User: The target is a phage head-tail adapter protein from Hyphomicrobiales.

Target sequence: MATNNSAGQLTERVAFEQKGSAPDGYGGTTTAFAEQFTCRAGFQHLRGGEAVQAARLQGQHTLIIRVRASSLTKAVTGDWRVRDTRKRTVYAIKDVELETNRMFISFTCQSGVAG

Starting nanobody, numbered sequentially along the chain: EVQLVESGGGLVQPGGSLTLSCAASGFTFSNYVMAWYRQAPGKKRELVAGISPGGLTLYMDSVKGRFTISRDNAKNSVYLQMNSLRAEDTAVYYCATPGSPYDADLGPSDIDLWGQGTLVTVSS

Structure prediction before any mutation:
């Protein structure tokens, strides 16, 4: 009955990178990200919505990245980013939801934007 | 050779303290999530605490506030400071790590390398 929510459905691997800042060489700062940890993840691609289709025409891709909840994954906030370790795609985190079963966290993620 | 070696176990009275150490060799320790597990007689091995390369920590609920995990990357070592020990903390304690750098998946099937364990007995 709940096989699609099992650990076997987490077939991707992602790196979570924490947002910081670094000197830009001109007396200001720029965004810099430092990898904190990797883990298995499930990807659910959003389809059918008018906003999703408009984002794709602009070269943006929106998906849900789902991971097991732990003290490490609970530390991730919207100022972090997620990188697909296989494809190297980087996603900005737009929303963070601890699922009602408290076993998983779902990140609403978008590629093609500065994170 | 790639290995993890635990030390510091022993007999302690309830309410006492103990520090476990784990020395790592044969791999780039500073890039790995490290964890402590424990196994009491007749029980499944369970995650006690974990620490990321950058120092983010996690703990099982029953040890929060009593146990502290730490690491010293210069010494390739991870530590578990155990305070306010209780009889239920009696177990063999294992140092462990997943098989890939930065990997924070800490289910028992995710662990690639285990130490041989150090016994902690909490008894009056």
């Amino acid at each position: 009955m709940a096989t699609n929510n099992s650990a076997g459905q987490l077939t991707e691997r992602v790196a979570f990178e924490q947002k910081g800042s670094a000197p830009d060489g001109y007396g200001g700062t720029t965004t810099a990200f430092a990898e904190q940890f990797t883990c298995r993840a499930g990807f659910q691609h959003l389809r059918g919505g008018e906003a999703v289709q408009a984002a794709r025409l602009q070269g943006q891709h929106t998906l849900i990245i789902r991971v097991r909840a732990s003290s490490l994954t609970k530390a991730v906030t919207g100022d972090w980013r997620v990188r697909d370790t296989r494809k190297r795609t980087v996603y900005a985190i737009k929303d963070v939801e601890l699922e009602t079963n408290r076993m998983f966290i779902s990140f609403t993620c978008q590629s093609g934007v500065a994170g | 050779e790639v290995q993890l070696v635990e030390s510091g176990g022993g007999l302690v009275q309830p309410g006492g303290s103990l520090t476990l150490s784990c020395a790592a060799s044969g791999f780039t320790f500073s890039n790995y999530v490290m964890a402590w597990y424990r196994q009491a007689p007749g029980k499944k091995r369970e995650l006690v605490a974990g620490i990321s390369p950058g120092g983010l920590t996690l703990y099982m609920d029953s040890v929060k506030g009593r146990f502290t995990i730490s690491r010293d990357n210069a010494k390739n070592s991870v530590y578990l400071q155990m305070n306010s020990l209780r009889a239920e903390d009696t177990a063999v304690y294992y140092c462990a790590t997943p098989g890939s750098p930065y990997d924070a998946d800490l289910g028992p099937s995710d662990i690639d390398l285990w130490g041989q364990g150090t016994l902690v007995t909490v008894s009056s």

Expert: All structures and binding changes here are a computational model's predictions, not measurements.

User: The first candidate is Thr57→Asp + Leu58→Gln in the binder's CDR2. Thr57 grazes target Ser71, and Leu58 rests on target Leu72. Does binding go up, down, or stay flat?

Expert: Down, in the prediction. Gln58 lies against target Ser71 and Leu72, while Asp57 holds no lasting contact. Extra polarity may suit this helix poorly, but either edit could be responsible.

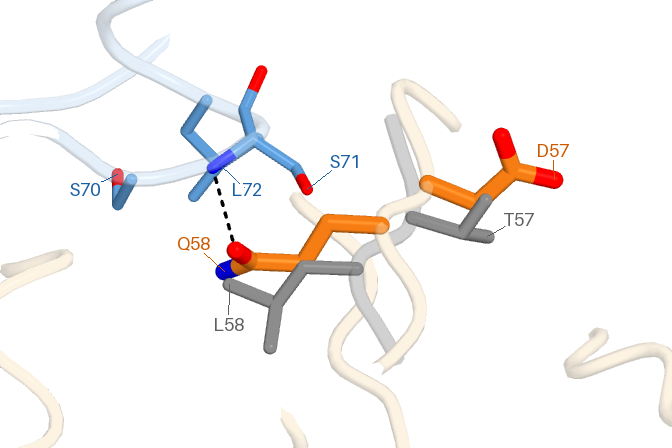
Leu58→Gln + Thr57→Asp near target Ser70, Ser71 and Leu72, with old side chains gray, new ones orange and target residues blue. Dashes in these pictures mark polar contacts in a single prediction; some don't hold up in repeat predictions, and the text doesn't count them.

User: Next is Pro53→Val + Tyr102→Arg + Ala104→Arg + Asp110→Gly. Pro53 brushes target Gln36. In CDR3, Tyr102 and Ala104 touch target Phe37 and pair backbones with Thr38, Tyr102 also meets target Glu35, and Asp110 salt-bridges target Arg40. Better or worse?

Expert: Far worse, with no reliable pose predicted. Arginines may fit badly around the target's nonpolar Phe37, though no edit is isolated.

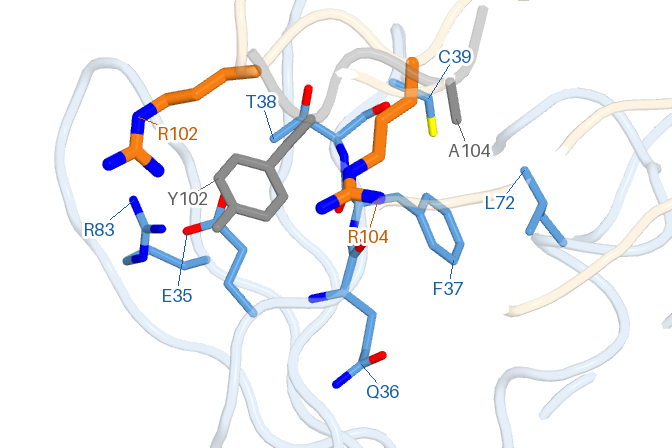
Ala104→Arg + Tyr102→Arg on the parent's pose, near target Glu35, Phe37 and Thr38.

User: How does Gly54→Tyr + Leu56→Lys + Ala104→Ser + Asp105→Gly change affinity? Gly54 skims target Gln36, Leu56 touches target Phe37 and Leu72, and Ala104 meets target Phe37 and Thr38. Asp105 salt-bridges target Arg13 and Arg40.

Expert: It is predicted to lower it sharply, and the model finds no convincing pose. Lost nonpolar packing and lost charge pairing could both contribute.

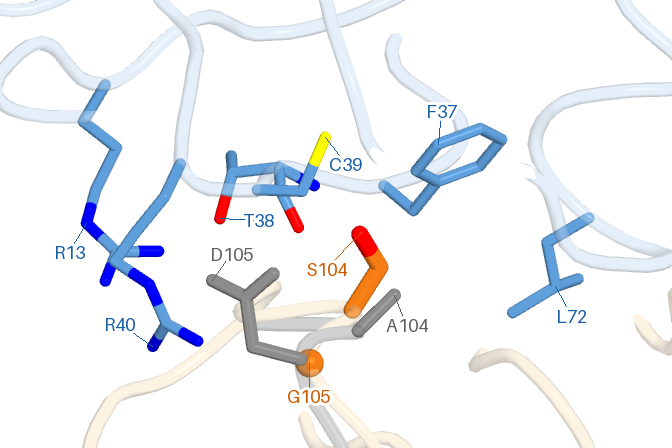
Asp105→Gly + Ala104→Ser on the parent's pose, near target Arg13, Phe37 and Arg40.

User: Asp103→Ser replaces a CDR3 residue that salt-bridges target Arg13. Up, down, or flat?

Expert: Far down, with no dependable pose predicted. Neutral serine cannot form that bridge, which suggests the charge pair is an anchor.

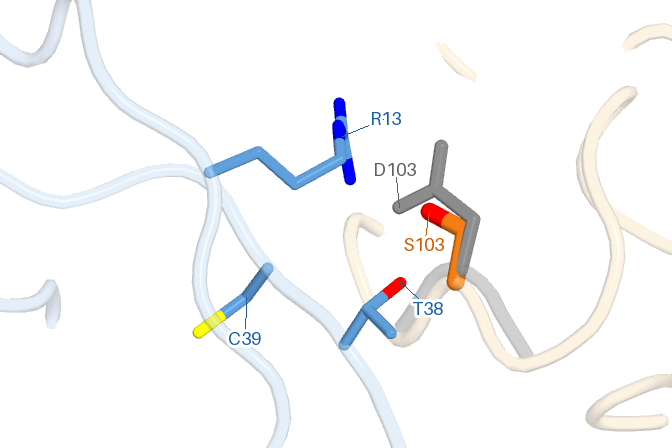
Asp103→Ser near target Arg13, Thr38 and Cys39.

User: Would Gly54→Arg + Leu58→Glu + Ser100→Arg + Gly107→Glu bind worse or better? Gly54 grazes target Gln36 and Leu58 touches target Leu72. CDR3's Ser100 and Gly107 have no stable contacts.

Expert: Better, by prediction, and this becomes the parent. Arg54 lies against target Gln36 and hydrogen-bonds to Glu35's backbone. Glu58 spans target Ser70, Ser71 and Leu72, and Glu107 salt-bridges target Arg68. Together these may outweigh placing Arg100 near the target's similarly charged Arg13.

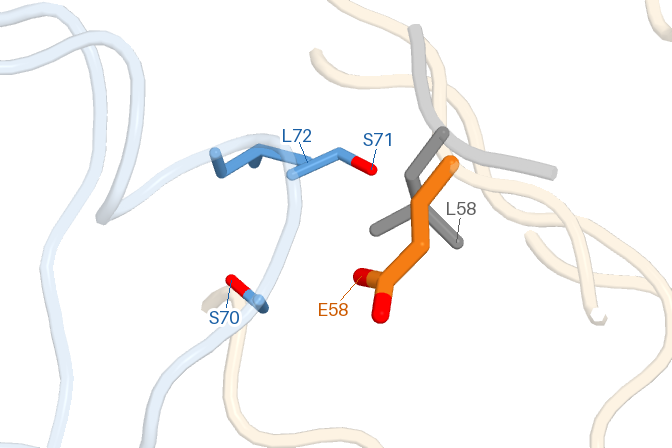
Leu58→Glu near target Ser70, Ser71 and Leu72.

User: What does Glu58→Arg + Tyr102→Asn do to affinity? Glu58 covers target Ser70 through Leu72, and Tyr102 meets target Glu35, Phe37 and Thr38.

Expert: It is predicted to raise it, and both edits carry forward. Arg58 touches target Ser70 and Leu72. Asn102 keeps target Phe37 and the backbone pairing, adding hydrogen bonds to Glu35 and Thr38. These may help, although Arg54 loses its backbone bond and Leu56 leaves target Phe37. Neither edit earns sole credit.

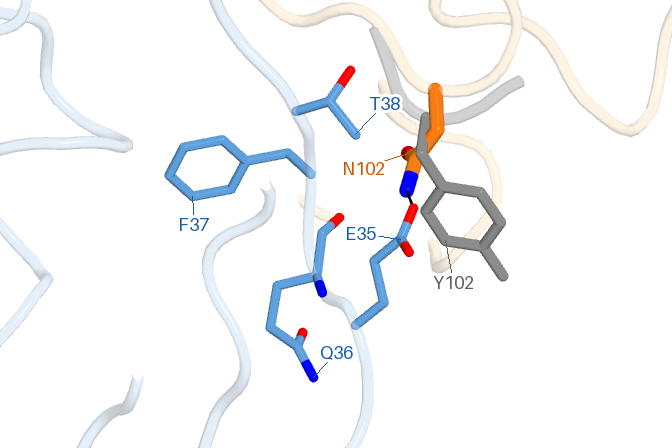
Tyr102→Asn near target Glu35, Phe37 and Thr38.

User: Ser52→Thr changes a CDR2 residue that just reaches target Gln36. Up, down, or flat?

Expert: Up in the model, making this the parent. Thr52 settles against target Leu72, and Leu56 regains target Phe37. The added methyl group likely fills out this nonpolar patch.

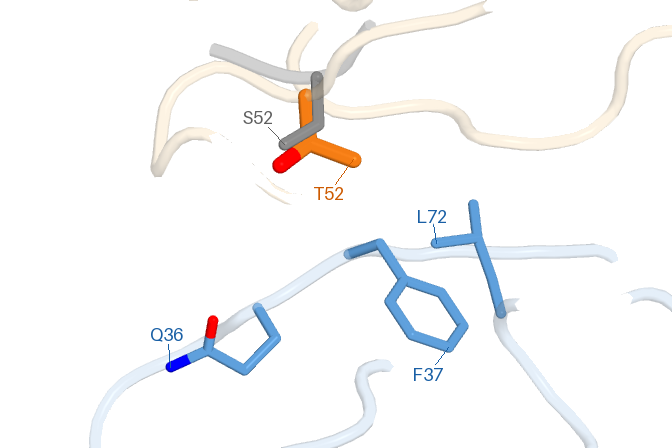
Ser52→Thr near target Gln36, Phe37 and Leu72.

User: Is Arg100→Glu + Asp105→Leu better or worse? Arg100 leans on target Arg13. Asp105 now salt-bridges target Arg13, touches Cys39 and Arg40, and hydrogen-bonds to Arg40's backbone.

Expert: Much worse, with no credible pose computed. An acid at binder position 100 apparently cannot replace the one at 105.

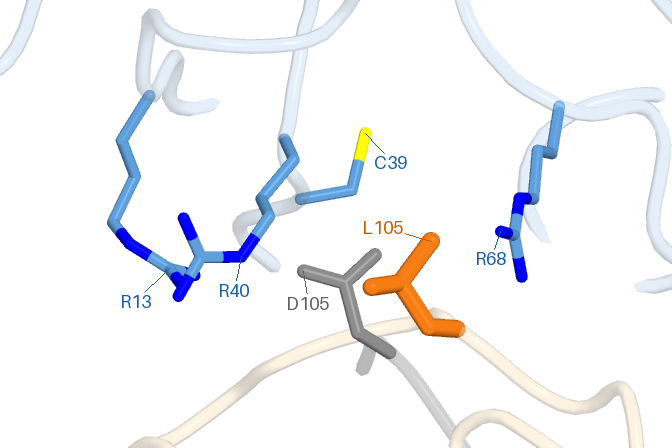
Asp105→Leu near target Arg13, Cys39 and Arg40.

User: How does Asn102→Ser affect affinity? Asn102 bonds to target Glu35 and Thr38 and rests against Phe37.

Expert: It is expected to lower it. Ser102 keeps the bond to target Glu35 and the backbone pairing, but loses Phe37 and the additional Thr38 bond. Serine may be too short to do both the bonding and the packing.

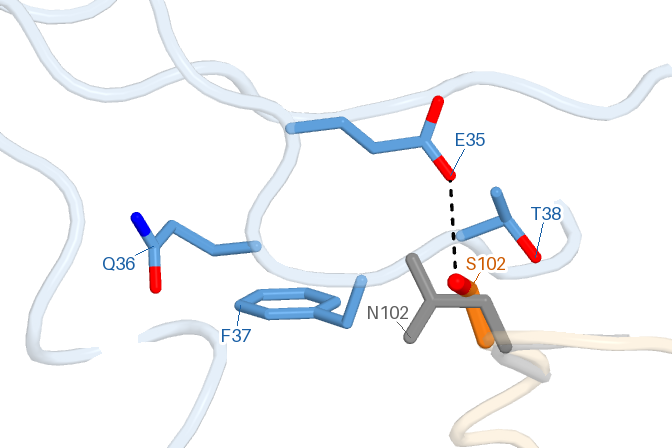
Asn102→Ser near target Glu35, Phe37 and Thr38.

User: And Asn102→Leu, starting from those same contacts: up, down, or flat?

Expert: Steeply down, with no trustworthy pose predicted. Leucine is close to asparagine in size, and the tyrosine that fits here earlier also has a polar tip, so leucine's lack of one or its different shape probably matters.

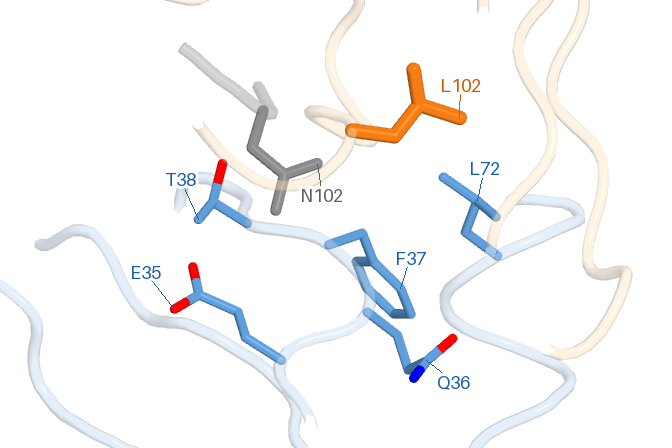
Asn102→Leu near target Glu35, Phe37 and Thr38.

User: Consider Thr52→Asn + Leu56→Arg + Arg100→Gly + Asn102→Leu. Thr52 touches target Leu72; Leu56, target Gln36, Phe37 and Leu72; Arg100, target Arg13; and Asn102, the target's strand around Phe37. Worse or better?

Expert: Far worse in the model, which cannot place the binder confidently. Leu102 does comparable harm alone, so the other edits' effects are hidden.

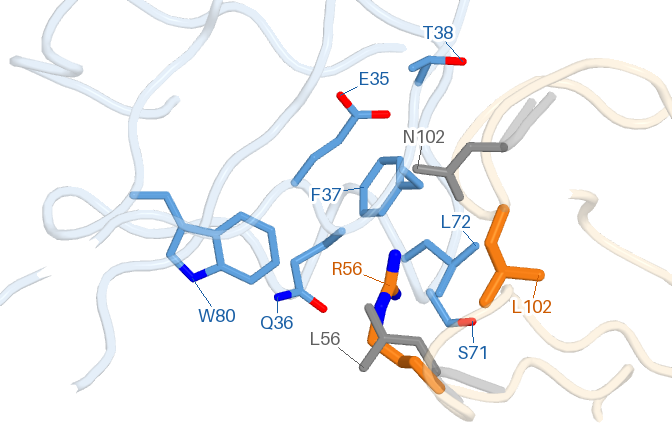
Asn102→Leu + Leu56→Arg on the parent's pose, near target Glu35, Phe37 and Leu72.

User: How does Asp105→Leu alone change affinity? The aspartate engages target Arg13, Cys39 and Arg40.

Expert: Predicted affinity falls greatly, and the pose is unresolved. Leucine offers neither charge nor side-chain hydrogen bonds, which this basic patch seems to need.

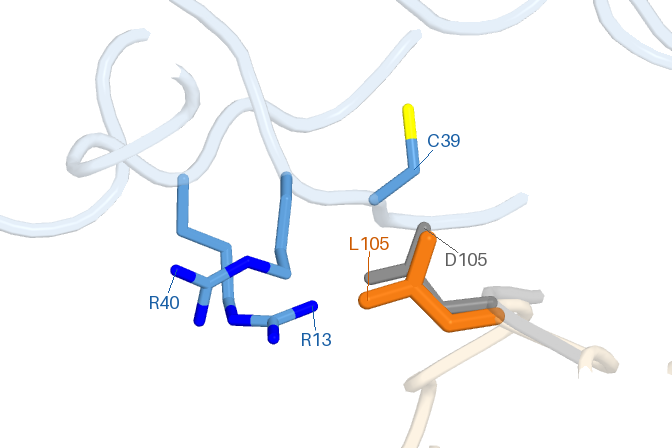
Asp105→Leu on the parent's pose, near target Arg13, Cys39 and Arg40.

User: Arg100→Ala + Asn102→Gly changes one residue touching target Arg13 and another touching target Glu35, Phe37 and Thr38. Up, down, or flat?

Expert: Far down, by prediction. Ala100 makes no steady contact, and Gly102 keeps only backbone bonds to target Thr38, although Arg54 gains target Ala34. Lost side-chain contacts and a floppier loop are plausible causes.

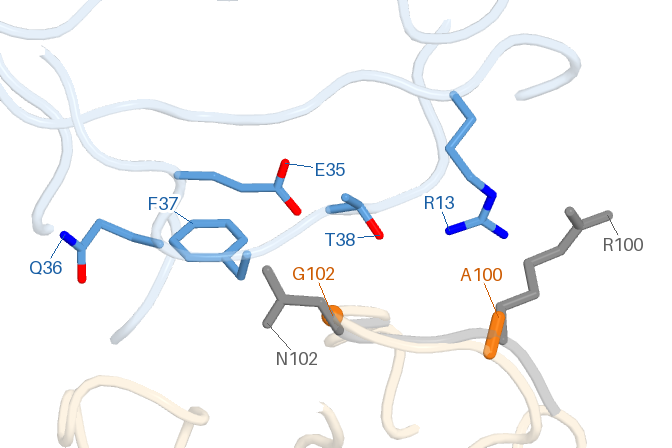
Asn102→Gly + Arg100→Ala near target Arg13, Glu35 and Phe37.

User: Would Thr52→Gln + Arg58→Gly + Arg100→Glu + Ala104→Tyr be better or worse? Thr52 and Arg58 share target Leu72, Arg100 meets target Arg13, and Ala104 meets target Phe37 and Thr38.

Expert: Much worse, with no settled pose predicted. Tyrosine may be too bulky where the backbones pair, but the accompanying edits leave that uncertain.

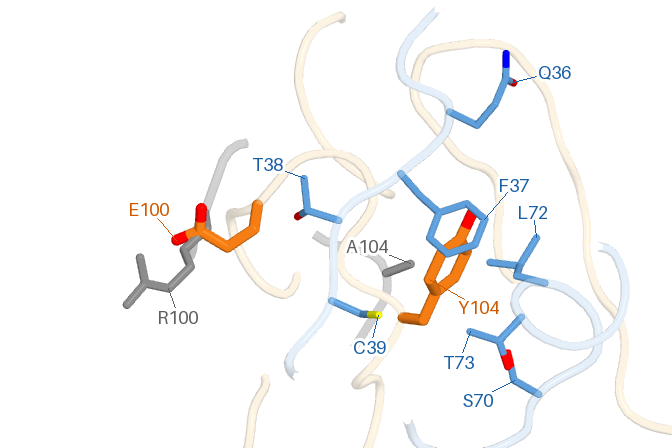
Ala104→Tyr + Arg100→Glu on the parent's pose, near target Phe37, Thr38 and Leu72.

User: What happens to affinity with Thr57→Val + Asn102→Leu? Thr57 brushes target Ser71 and Leu72, and Asn102 holds target Glu35, Phe37 and Thr38.

Expert: It is expected to drop sharply, and no reliable pose emerges. Leu102 could explain this alone, so little follows about Val57.

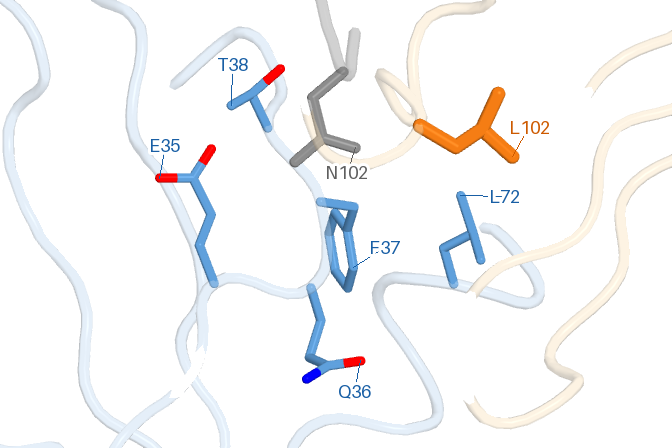
Asn102→Leu near target Glu35, Phe37 and Leu72.

User: Next is Asn102→Tyr + Asp105→Glu. Asn102 has those same strand contacts, and Asp105 meets target Arg13, Cys39 and Arg40. Up, down, or flat?

Expert: About flat in the prediction, so the parent stays. Tyr102 lies against target Glu35 and Phe37 and keeps the backbone pairing. Glu105 shifts the salt bridge from target Arg13 to Arg40. Elsewhere, Arg54 gains target Ala34, while Leu56 and Arg100 lose packing against target Leu72 and Arg13, respectively. Keeping the acid and the strand contacts probably makes the pair tolerable.

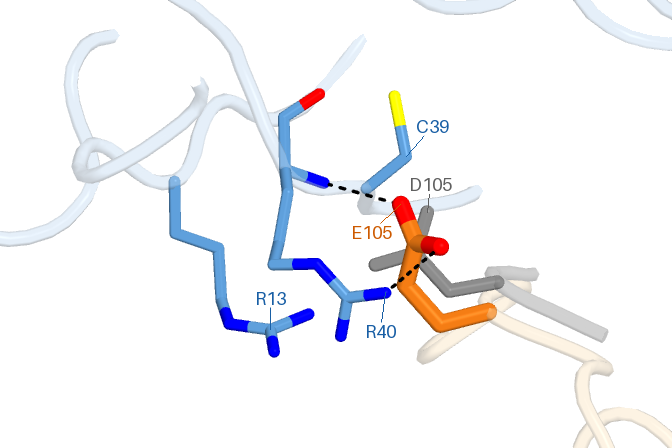
Asp105→Glu near target Arg13, Cys39 and Arg40.

User: Is Leu56→Ile worse or better? Leu56 sits against target Gln36, Phe37 and Leu72.

Expert: Worse, as modelled. Ile56 keeps target Gln36 and Leu72 but misses Phe37, probably because it branches closer to the backbone.

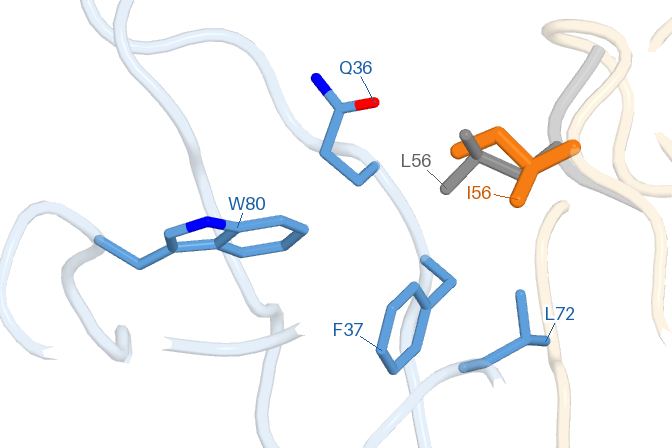
Leu56→Ile near target Gln36, Phe37 and Leu72.

User: How does Asp105→Ile change affinity? Asp105 salt-bridges target Arg13, rests against Cys39 and Arg40, and hydrogen-bonds to Arg40's backbone.

Expert: It is predicted to lower it greatly, leaving no believable pose. As with leucine, a nonpolar side chain probably cannot stand in for an acid beside these two target arginines.

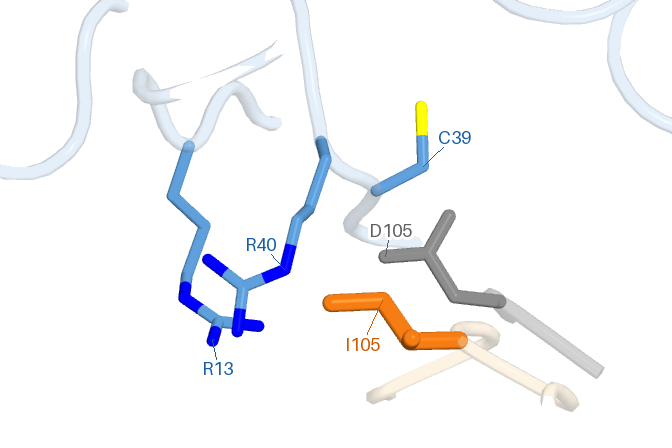
Asp105→Ile near target Arg13, Cys39 and Arg40.

User: Next is Thr52→Asn + Arg54→Val. Thr52 touches target Leu72, and Arg54 touches target Gln36. Up, down, or flat?

Expert: Down, by prediction. Asn52 trades target Leu72 for a hydrogen bond to Gln36's backbone, Val54 hardly reaches target Gln36, and Leu56 loses target Phe37. The new bond apparently cannot repay the lost packing.

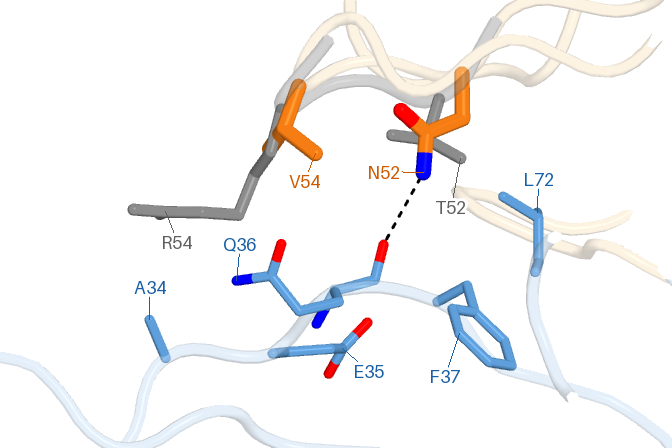
Thr52→Asn + Arg54→Val near target Gln36, Phe37 and Leu72.

User: Which design is best overall?

Expert: The one carrying Ser52→Thr + Gly54→Arg + Leu58→Arg + Ser100→Arg + Tyr102→Asn + Gly107→Glu. It is predicted to bind far better than the start, with moderate confidence in its interface.

Its sequence: EVQLVESGGGLVQPGGSLTLSCAASGFTFSNYVMAWYRQAPGKKRELVAGITPRGLTRYMDSVKGRFTISRDNAKNSVYLQMNSLRAEDTAVYYCATPGRPNDADLEPSDIDLWGQGTLVTVSS

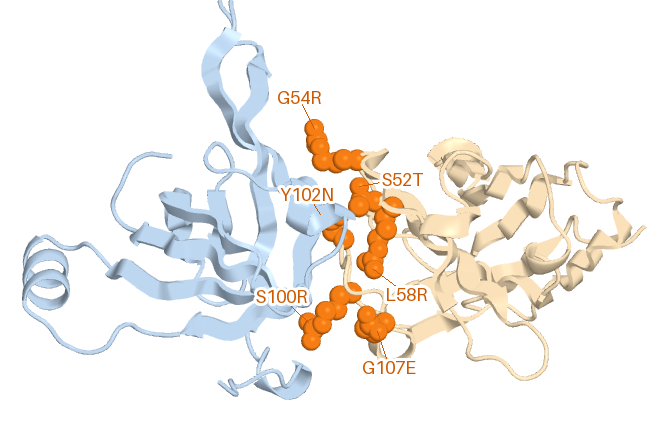
The final complex, with the target pale blue, the binder pale orange and side chains that differ from the start as orange spheres.

User: What does this target want from a binder?

Expert: The predictions favor a CDR3 that pairs its backbone with target Thr38 and offers acids to target Arg13 and Arg40. That means aspartate at binder positions 103 and 105, with Glu105 tolerated alongside Tyr102. Position 102 does best with asparagine or tyrosine, which reach both target Glu35 and Phe37, and 104 probably needs to stay small.

In CDR2, they favor Thr52 and Leu56 covering the target's nonpolar Phe37 and Leu72 patch. Binder Arg54, Arg58, Arg100 and Glu107 add surrounding contacts, though their individual value is unresolved.

The predictions argue against serine at binder position 103, leucine or isoleucine at 105, leucine or serine at 102, and isoleucine at 56.